Engineer: The target is thioredoxin from Bacillus.

Target sequence: MKVIKFKQNACRPCQMLENFHTFELGVEPDITYNLSNGDDESINAAMKFGIMAAPVLVLVDDDENEIERIVGFDGKQDLIRDMFLKAGRIEG

Starting minibinder: NELLAYAEALARELDPMPGAGLIFLMIIKALVREGADPREIRRMMRRIERILERAAEEGMEPEEAYREVRREFVRFLRRLGYSSAELEDEED

Predicted structure:
Amino acid sequence: MKVIKFKQNACRPCQMLENFHTFELGVEPDITYNLSNGDDESINAAMKFGIMAAPVLVLVDDDENEIERIVGFDGKQDLIRDMFLKAGRIEG
Amino acid sequence: NELLAYAEALARELDPMPGAGLIFLMIIKALVREGADPREIRRMMRRIERILERAAEEGMEPEEAYREVRREFVRFLRRLGYSSAELEDEED
Repeated sequence: MKVIKFKQNACRPCQMLENFHTFELGVEPDITYNLSNGDDESINAAMKFGIMAAPVLVLVDDDENEIERIVGFDGKQDLIRDMFLKAGRIEG
Repeated sequence: NELLAYAEALARELDPMPGAGLIFLMIIKALVREGADPREIRRMMRRIERILERAAEEGMEPEEAYREVRREFVRFLRRLGYSSAELEDEED
């Protein structure tokens, strides 16, 4: 399983999510798409997963099929921690 | 042009949801660049506009309105072959 993060520039919830997973959980997503870059890879990923907000975390299986997603940051810290635990990126 | 002006207007109505307006507009611009049928894009935008109008009339919660808009947008992207996102995110 992998964790994919979608973000954009000038996005306070994106910064809060990044601070949380980086400094409180000590973990990084396996893939990060910054949609503000406007590159084809990021736009195609956003279309594939149907992303219409930032930030979004998507837990995927080994074939990149979506298992679950978390939209936003506020009030979702426990869910975010659980997602990284499921992916095996942090230890309980 | 008229299609992009319409997309820009809808993007502003999506702004209360972090990132939604920017992502929506970026994807519409990419679809136009790739030659997607402008009549299909306009029809999808009219459906989204109706959702936003209903949400305003009924005092719908912002998160509920976002989910309805996302559902229509993903449905459109799937029909065009750009998305594999699932529409039944509450069902197992």

Structures and binding outcomes alike come from computed predictions, not measurements.

The first trial makes L22V and V74A in the binder. Leu22, in helix 2, lies against the target's Gln8, and Val74, in helix 4, against its Gly50. What happens?

Analyst: Computed binding goes down sharply. The binder can no longer be placed reliably on the target, so there are no contacts to interpret. Both swaps shorten a side chain, and either could be responsible.

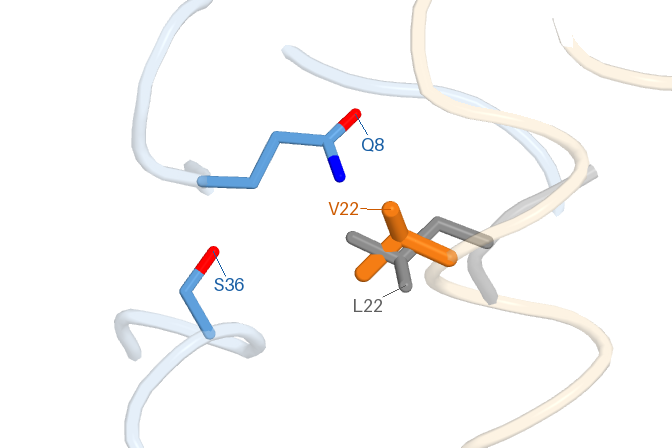
L22V near the target's Gln8 and Ser36, with the old side chain gray, the new one orange and target residues blue. In every panel, a dashed line is a polar contact in that particular model; the text goes by what most predictions agree on, which may be fewer bonds.

Engineer: Back on the starting design, what about Y66F with S83E? Tyr66, in helix 4, touches the target's Met52 and Ala53. Loop residue Ser83 hydrogen-bonds to the target backbone at Met47 and Lys48.

Analyst: The pair is predicted to weaken binding. Phe66 keeps only Met52, Glu83 merely grazes the target, and the binder's Ser84 trades its bond to Lys48 for one to Met47. Disturbed loop bonding is a plausible cause, though the swaps aren't separated.

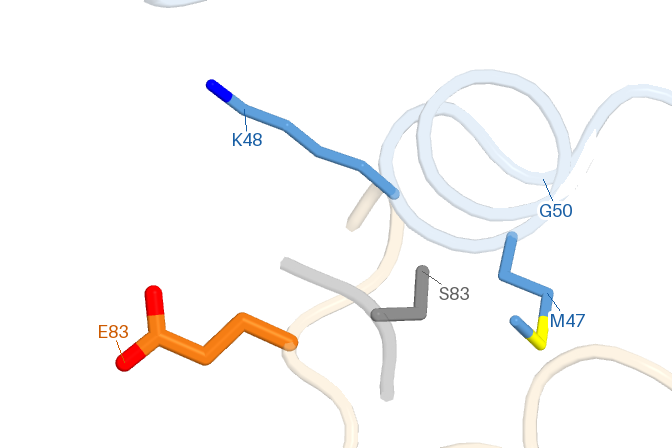
S83E beside the target's Met47, Lys48 and Gly50.

Engineer: And A85L? Ala85, in the same loop, has a backbone hydrogen bond with the target's Lys48 and rests on its Phe49.

Analyst: The modelled interface deteriorates. Leucine still reaches Phe49, but binder positions 84 and 85 both lose their backbone bonds to Lys48. The larger side chain probably shifts the loop out of alignment.

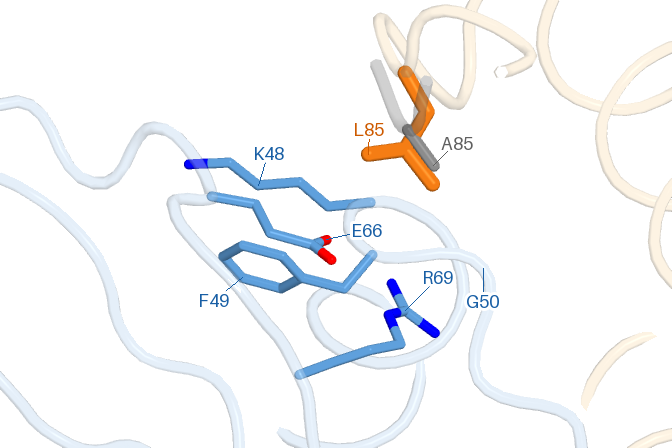
A85L with the target's Lys48, Phe49 and Gly50.

Engineer: Next come L22R and S84E. Leu22 touches the target's Gln8, while Ser84 in the loop bonds backbone to backbone with its Lys48.

Analyst: This design is more likely to bind, by the model, and becomes the running best. Arg22 hydrogen-bonds to the target's Gln8 and Asn9 backbone. Glu84 keeps the backbone bond and also leans on Lys48, although the binder's Pro18 loses its bond to the target's Ala54. Arginine seems suited to that polar patch, and glutamate may complement the lysine's charge, but neither can be credited alone.

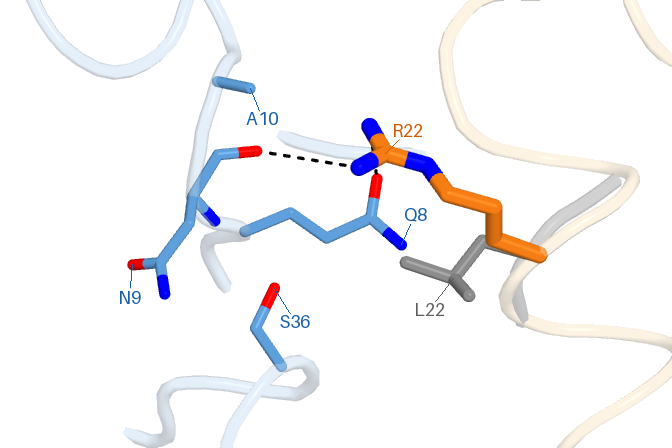
L22R among the target's Gln8, Asn9, Ala10 and Ser36.

Engineer: From there, how do V69I and A85R fare? The binder's Val69, in helix 4, contacts the target's Met52, and Ala85 still holds its Lys48 and Phe49.

Analyst: They are predicted to impair binding. Ile69 stays on Met52, while Arg85 gives up both partners for a salt bridge with the target's Glu66. That trade may be the cost, since leucine here also lost the Lys48 bond.

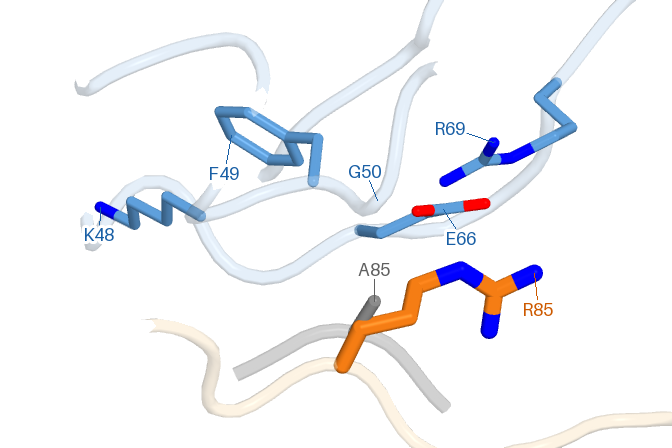
A85R with the target's Lys48, Phe49 and Glu66.

Engineer: What about A30F with Y82Q? Ala30, in helix 2, touches the target's Ile43, and loop residue Tyr82 covers its Met47.

Analyst: Computed binding is about level, so the running best stands. Phe30 spreads over the target's Asp40, Ile43 and Met47, but Gln82 has no stable contact and the binder's Ser83 loses its hydrogen bonds. A gain and a loss may be cancelling.

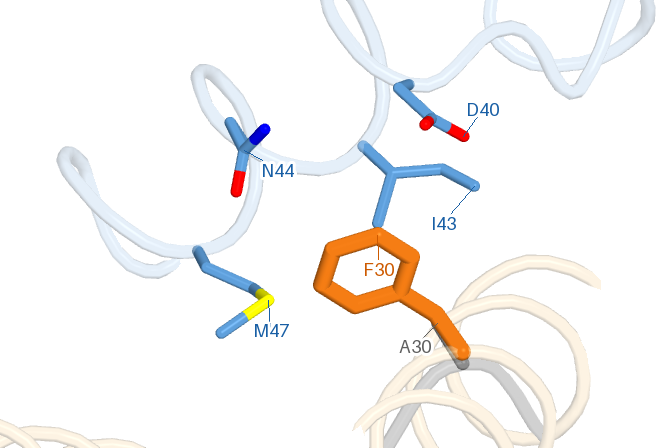
A30F facing the target's Asp40, Ile43, Asn44 and Met47.

Engineer: And Y66I alone, replacing the ring that lies on the target's Met52 and Ala53?

Analyst: Predicted binding hardly changes, and the swap isn't kept. Ile66 makes no lasting contact, which suggests that the tyrosine's packing contributes little in this design.

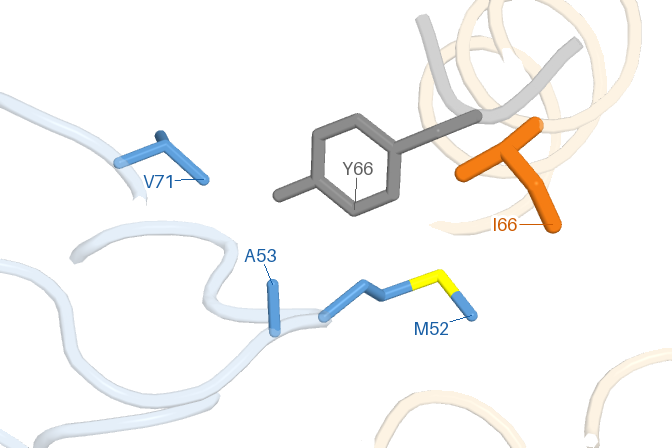
Y66I near the target's Met52, Ala53 and Val71.

Engineer: I23T and M26L both sit in helix 2. Ile23 touches the target's Gln8, Leu35, Ile51, Met52 and Ala53, and Met26 its Leu35 and Ile43. What follows?

Analyst: The modelled interface improves, giving a new running best. Thr23 hydrogen-bonds to Gln8 while keeping Leu35 and Met52, and Leu26 rests on Leu35. The binder's Pro18 regains its bond to the target's Ala54 and meets its Pro13, while Tyr66 bonds to the Met52 backbone. A smaller, polar residue at 23 may let the binder seat better, though Leu26 could share the credit.

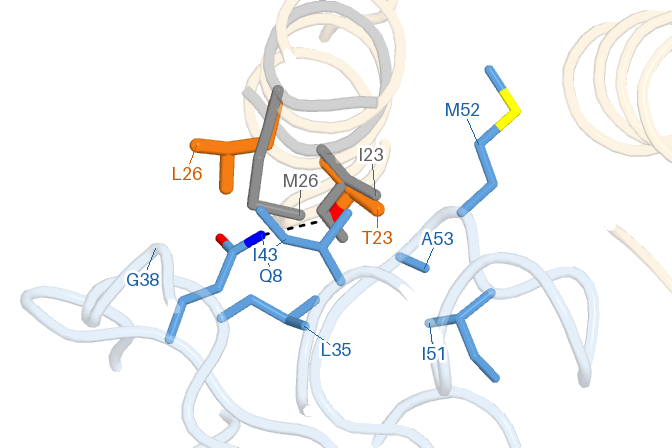
I23T and M26L with the target's Gln8, Leu35, Ile43 and Met52.

Engineer: What does G19F do? Gly19, in the loop before helix 2, hydrogen-bonds through its backbone to the target's Gln8.

Analyst: It is predicted to weaken binding greatly. Phe19 reaches the target's Cys11, Pro13 and Ala54, but the Gln8 bond goes, and the binder's Pro18, Arg22 and Thr23 each lose some packing. Glycine's small size or backbone freedom probably lets this loop fit.

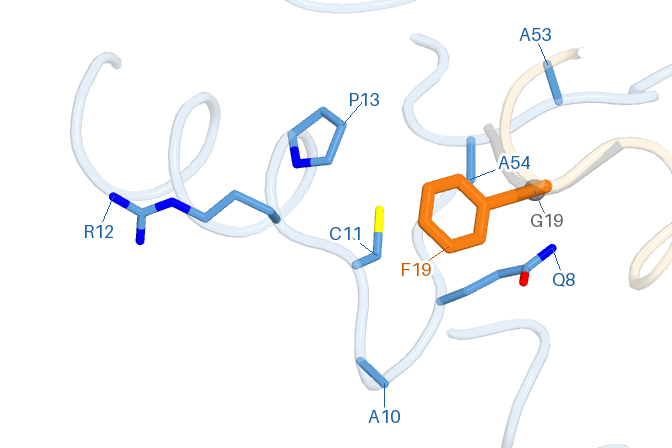
G19F among the target's Gln8, Cys11, Pro13 and Ala54.

Engineer: How about L26V with V74M? Leu26 sits on the target's Leu35, and Val74 on its Gly50.

Analyst: By the model, that design is far less likely to bind. Val26 touches the target's Ile43 instead of Leu35. Met74 remains on Gly50, but the binder's Glu84 lets go of the target's Lys48. Either a short reach at 26 or crowding at 74 could explain it.

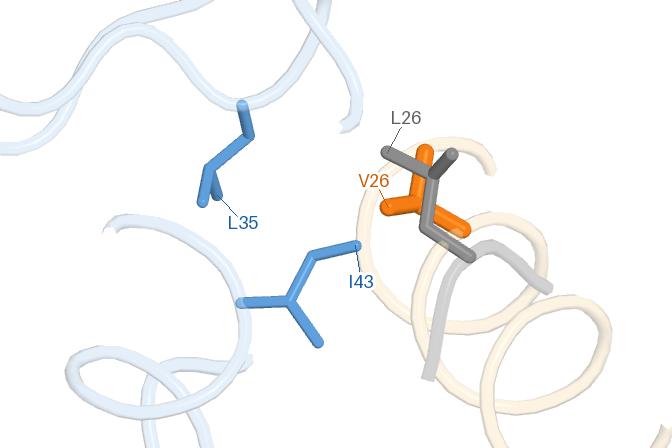
L26V beside the target's Leu35 and Ile43.

Engineer: Take G19S with R33V. Gly19 bonds to the target's Gln8, and Arg33, in helix 2, forms a salt bridge with its Asp40.

Analyst: Computed binding goes down steeply. Ser19 still bonds to Gln8, yet the binder's Pro18 loses the target's Pro13 and Ala54, and Val33 finds no steady partner. The loop disturbance resembles that with Phe19, so I suspect the serine, although this trial doesn't isolate it.

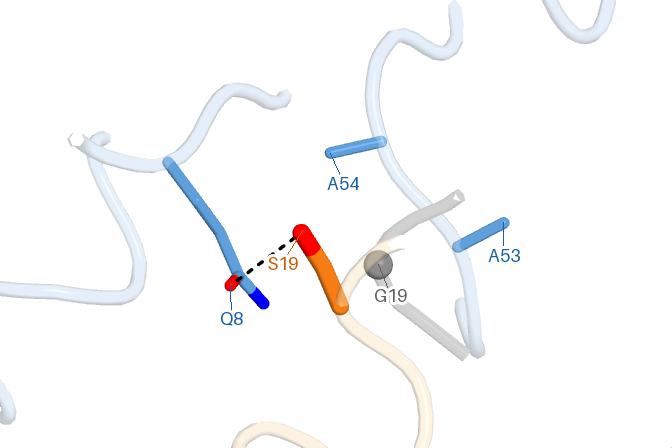
G19S with the target's Gln8, Ala53 and Ala54.

Engineer: And R33K alone, at that same salt bridge to the target's Asp40?

Analyst: The design is about as likely to bind, by the model, and Arg33 stays. Lysine keeps the charge but holds no consistent contact, so the bridge itself appears dispensable.

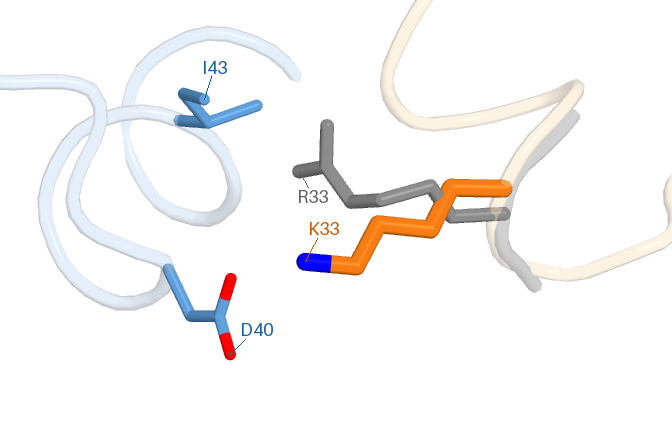
R33K near the target's Asp40 and Ile43.

Engineer: What of R70P? Arg70, in helix 4, bonds to the target's Gly50 backbone and lies along its Met52, close to the like charge of the target's Arg69.

Analyst: The modelled interface deteriorates badly. Pro70 only brushes Met52, and the binder's Tyr66 loses its contacts too. Proline cannot donate that hydrogen bond and probably distorts the helix, outweighing any relief from charge repulsion.

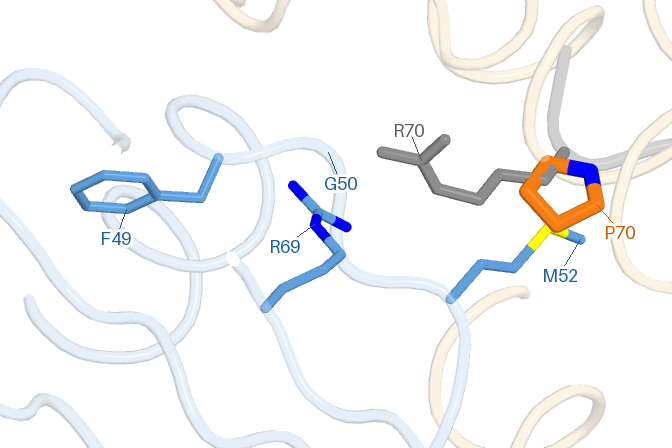
R70P with the target's Gly50, Met52 and Arg69.

Engineer: Consider L26F with Y66F. Leu26 touches the target's Leu35, while Tyr66 bonds to its Met52 backbone and rests on Met52 and Ala53.

Analyst: Computed binding holds roughly steady, and neither swap is carried forward. Phe26 contacts the target's Leu35 and Ser36, while Phe66, lacking the hydroxyl, keeps only the Met52 packing. Position 26 seems to tolerate a larger hydrophobic group.

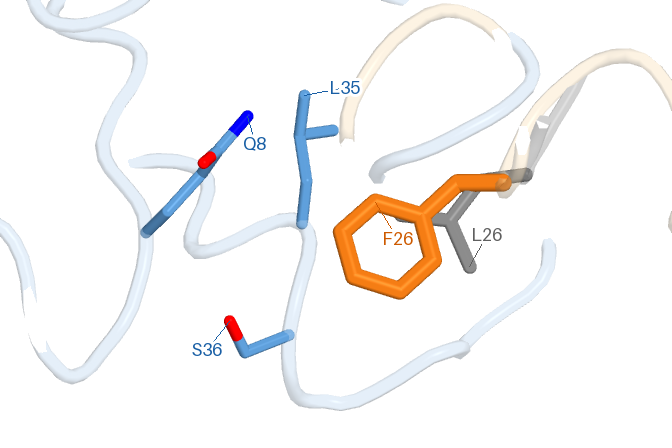
L26F beside the target's Gln8, Leu35 and Ser36.

Engineer: What if that leucine on the target's Leu35 becomes lysine, L26K?

Analyst: That is predicted to impair binding severely. Lys26 touches the target's Leu35 and Ile43, and the binder's Pro18 slips off the target's Pro13. Those contacts hardly explain so large a drop; the likely cost is placing a charge against a hydrophobic patch.

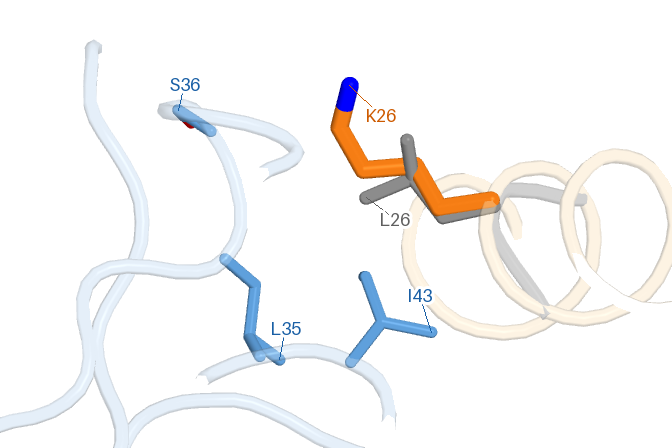
L26K with the target's Leu35, Ser36 and Ile43.

Engineer: And P18F with R22S? Loop residue Pro18 touches the target's Pro13 and bonds to its Ala54 backbone, and Arg22 bonds to its Gln8 and Asn9.

Analyst: The model makes this design much less likely to bind. Phe18 keeps the backbone bond but loses Pro13, and Ser22 scarcely reaches Gln8. Serine looks too short to replace arginine's hydrogen bonds, though losing proline's rigidity may also matter.

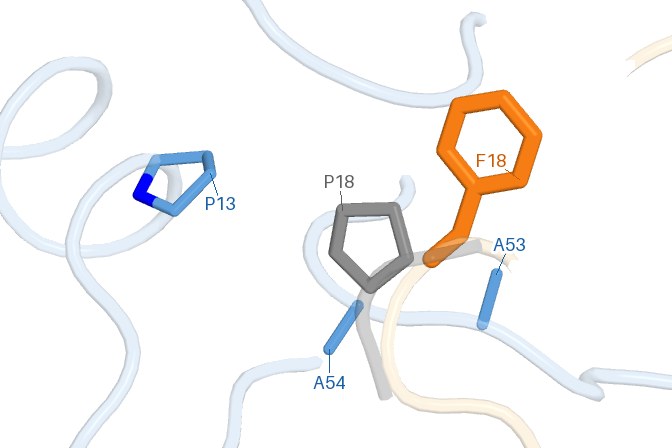
P18F near the target's Pro13, Ala53 and Ala54.

Engineer: How does A30Y fare? Ala30 touches only the target's Ile43.

Analyst: It is predicted to strengthen binding and joins the running best. Tyr30 lies across the target's Asp40, Ile43 and Met47 and hydrogen-bonds to its Asn44. The ring probably fills space that alanine leaves open. Phenylalanine covered the same residues but came with Y82Q, so the hydroxyl's share of the gain is uncertain.

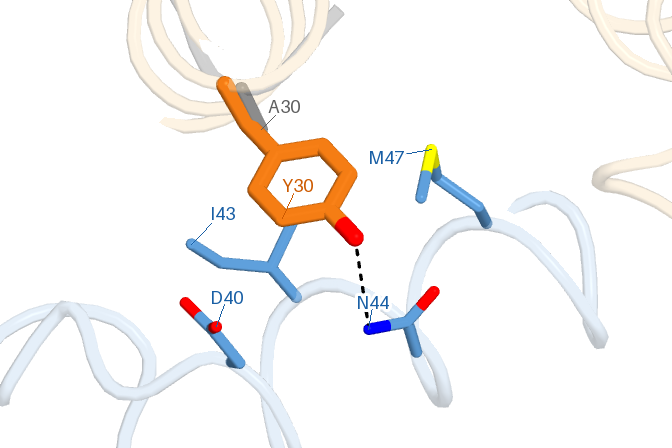
A30Y facing the target's Asp40, Ile43, Asn44 and Met47.

Engineer: Which design is best overall?

Analyst: The one carrying L22R, I23T, M26L, A30Y and S84E. It is far more likely to bind than the start, by the model, and its interface is predicted with confidence.

Final sequence: NELLAYAEALARELDPMPGAGRTFLLIIKYLVREGADPREIRRMMRRIERILERAAEEGMEPEEAYREVRREFVRFLRRLGYSEAELEDEED

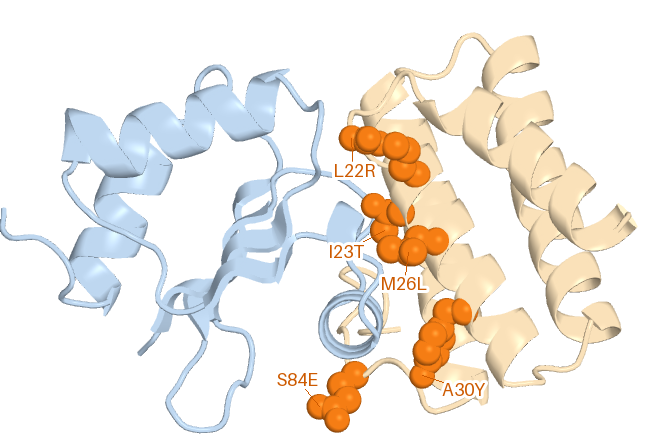
The whole final complex, with the target pale blue, the binder pale orange and the side chains that differ from the start as orange spheres.

Engineer: So what does this target want from a binder?

Analyst: The predictions favor a hydrophobic center with hydrogen bonds around it. The binder's Phe24, Val69 and Phe73 gather around the target's Met52, and its Ile27, Leu77 and Tyr82 cover the target's Met47, though none of these is tested alone. Binder position 26 suits a hydrophobic side chain that reaches the target's Leu35, and position 30 a tyrosine lying along the target helix that carries Ile43 and Asn44.

Near the target's Gln8, the favored binder has a long hydrogen-bond donor at 22, a small polar residue at 23, and proline and glycine at 18 and 19. On the other side, it keeps Arg70 and Val74 against the target's Gly50, and a small Ala85 in the loop that bonds to the target's Lys48 backbone. Binder positions 33 and 66 look more forgiving.

The predictions argue against adding a side chain at 19, lysine at 26, proline at 70 and bulk at 85. On the less certain evidence of paired swaps, they also discourage shortening residue 22, resizing Val74 and replacing Pro18 or Ser83.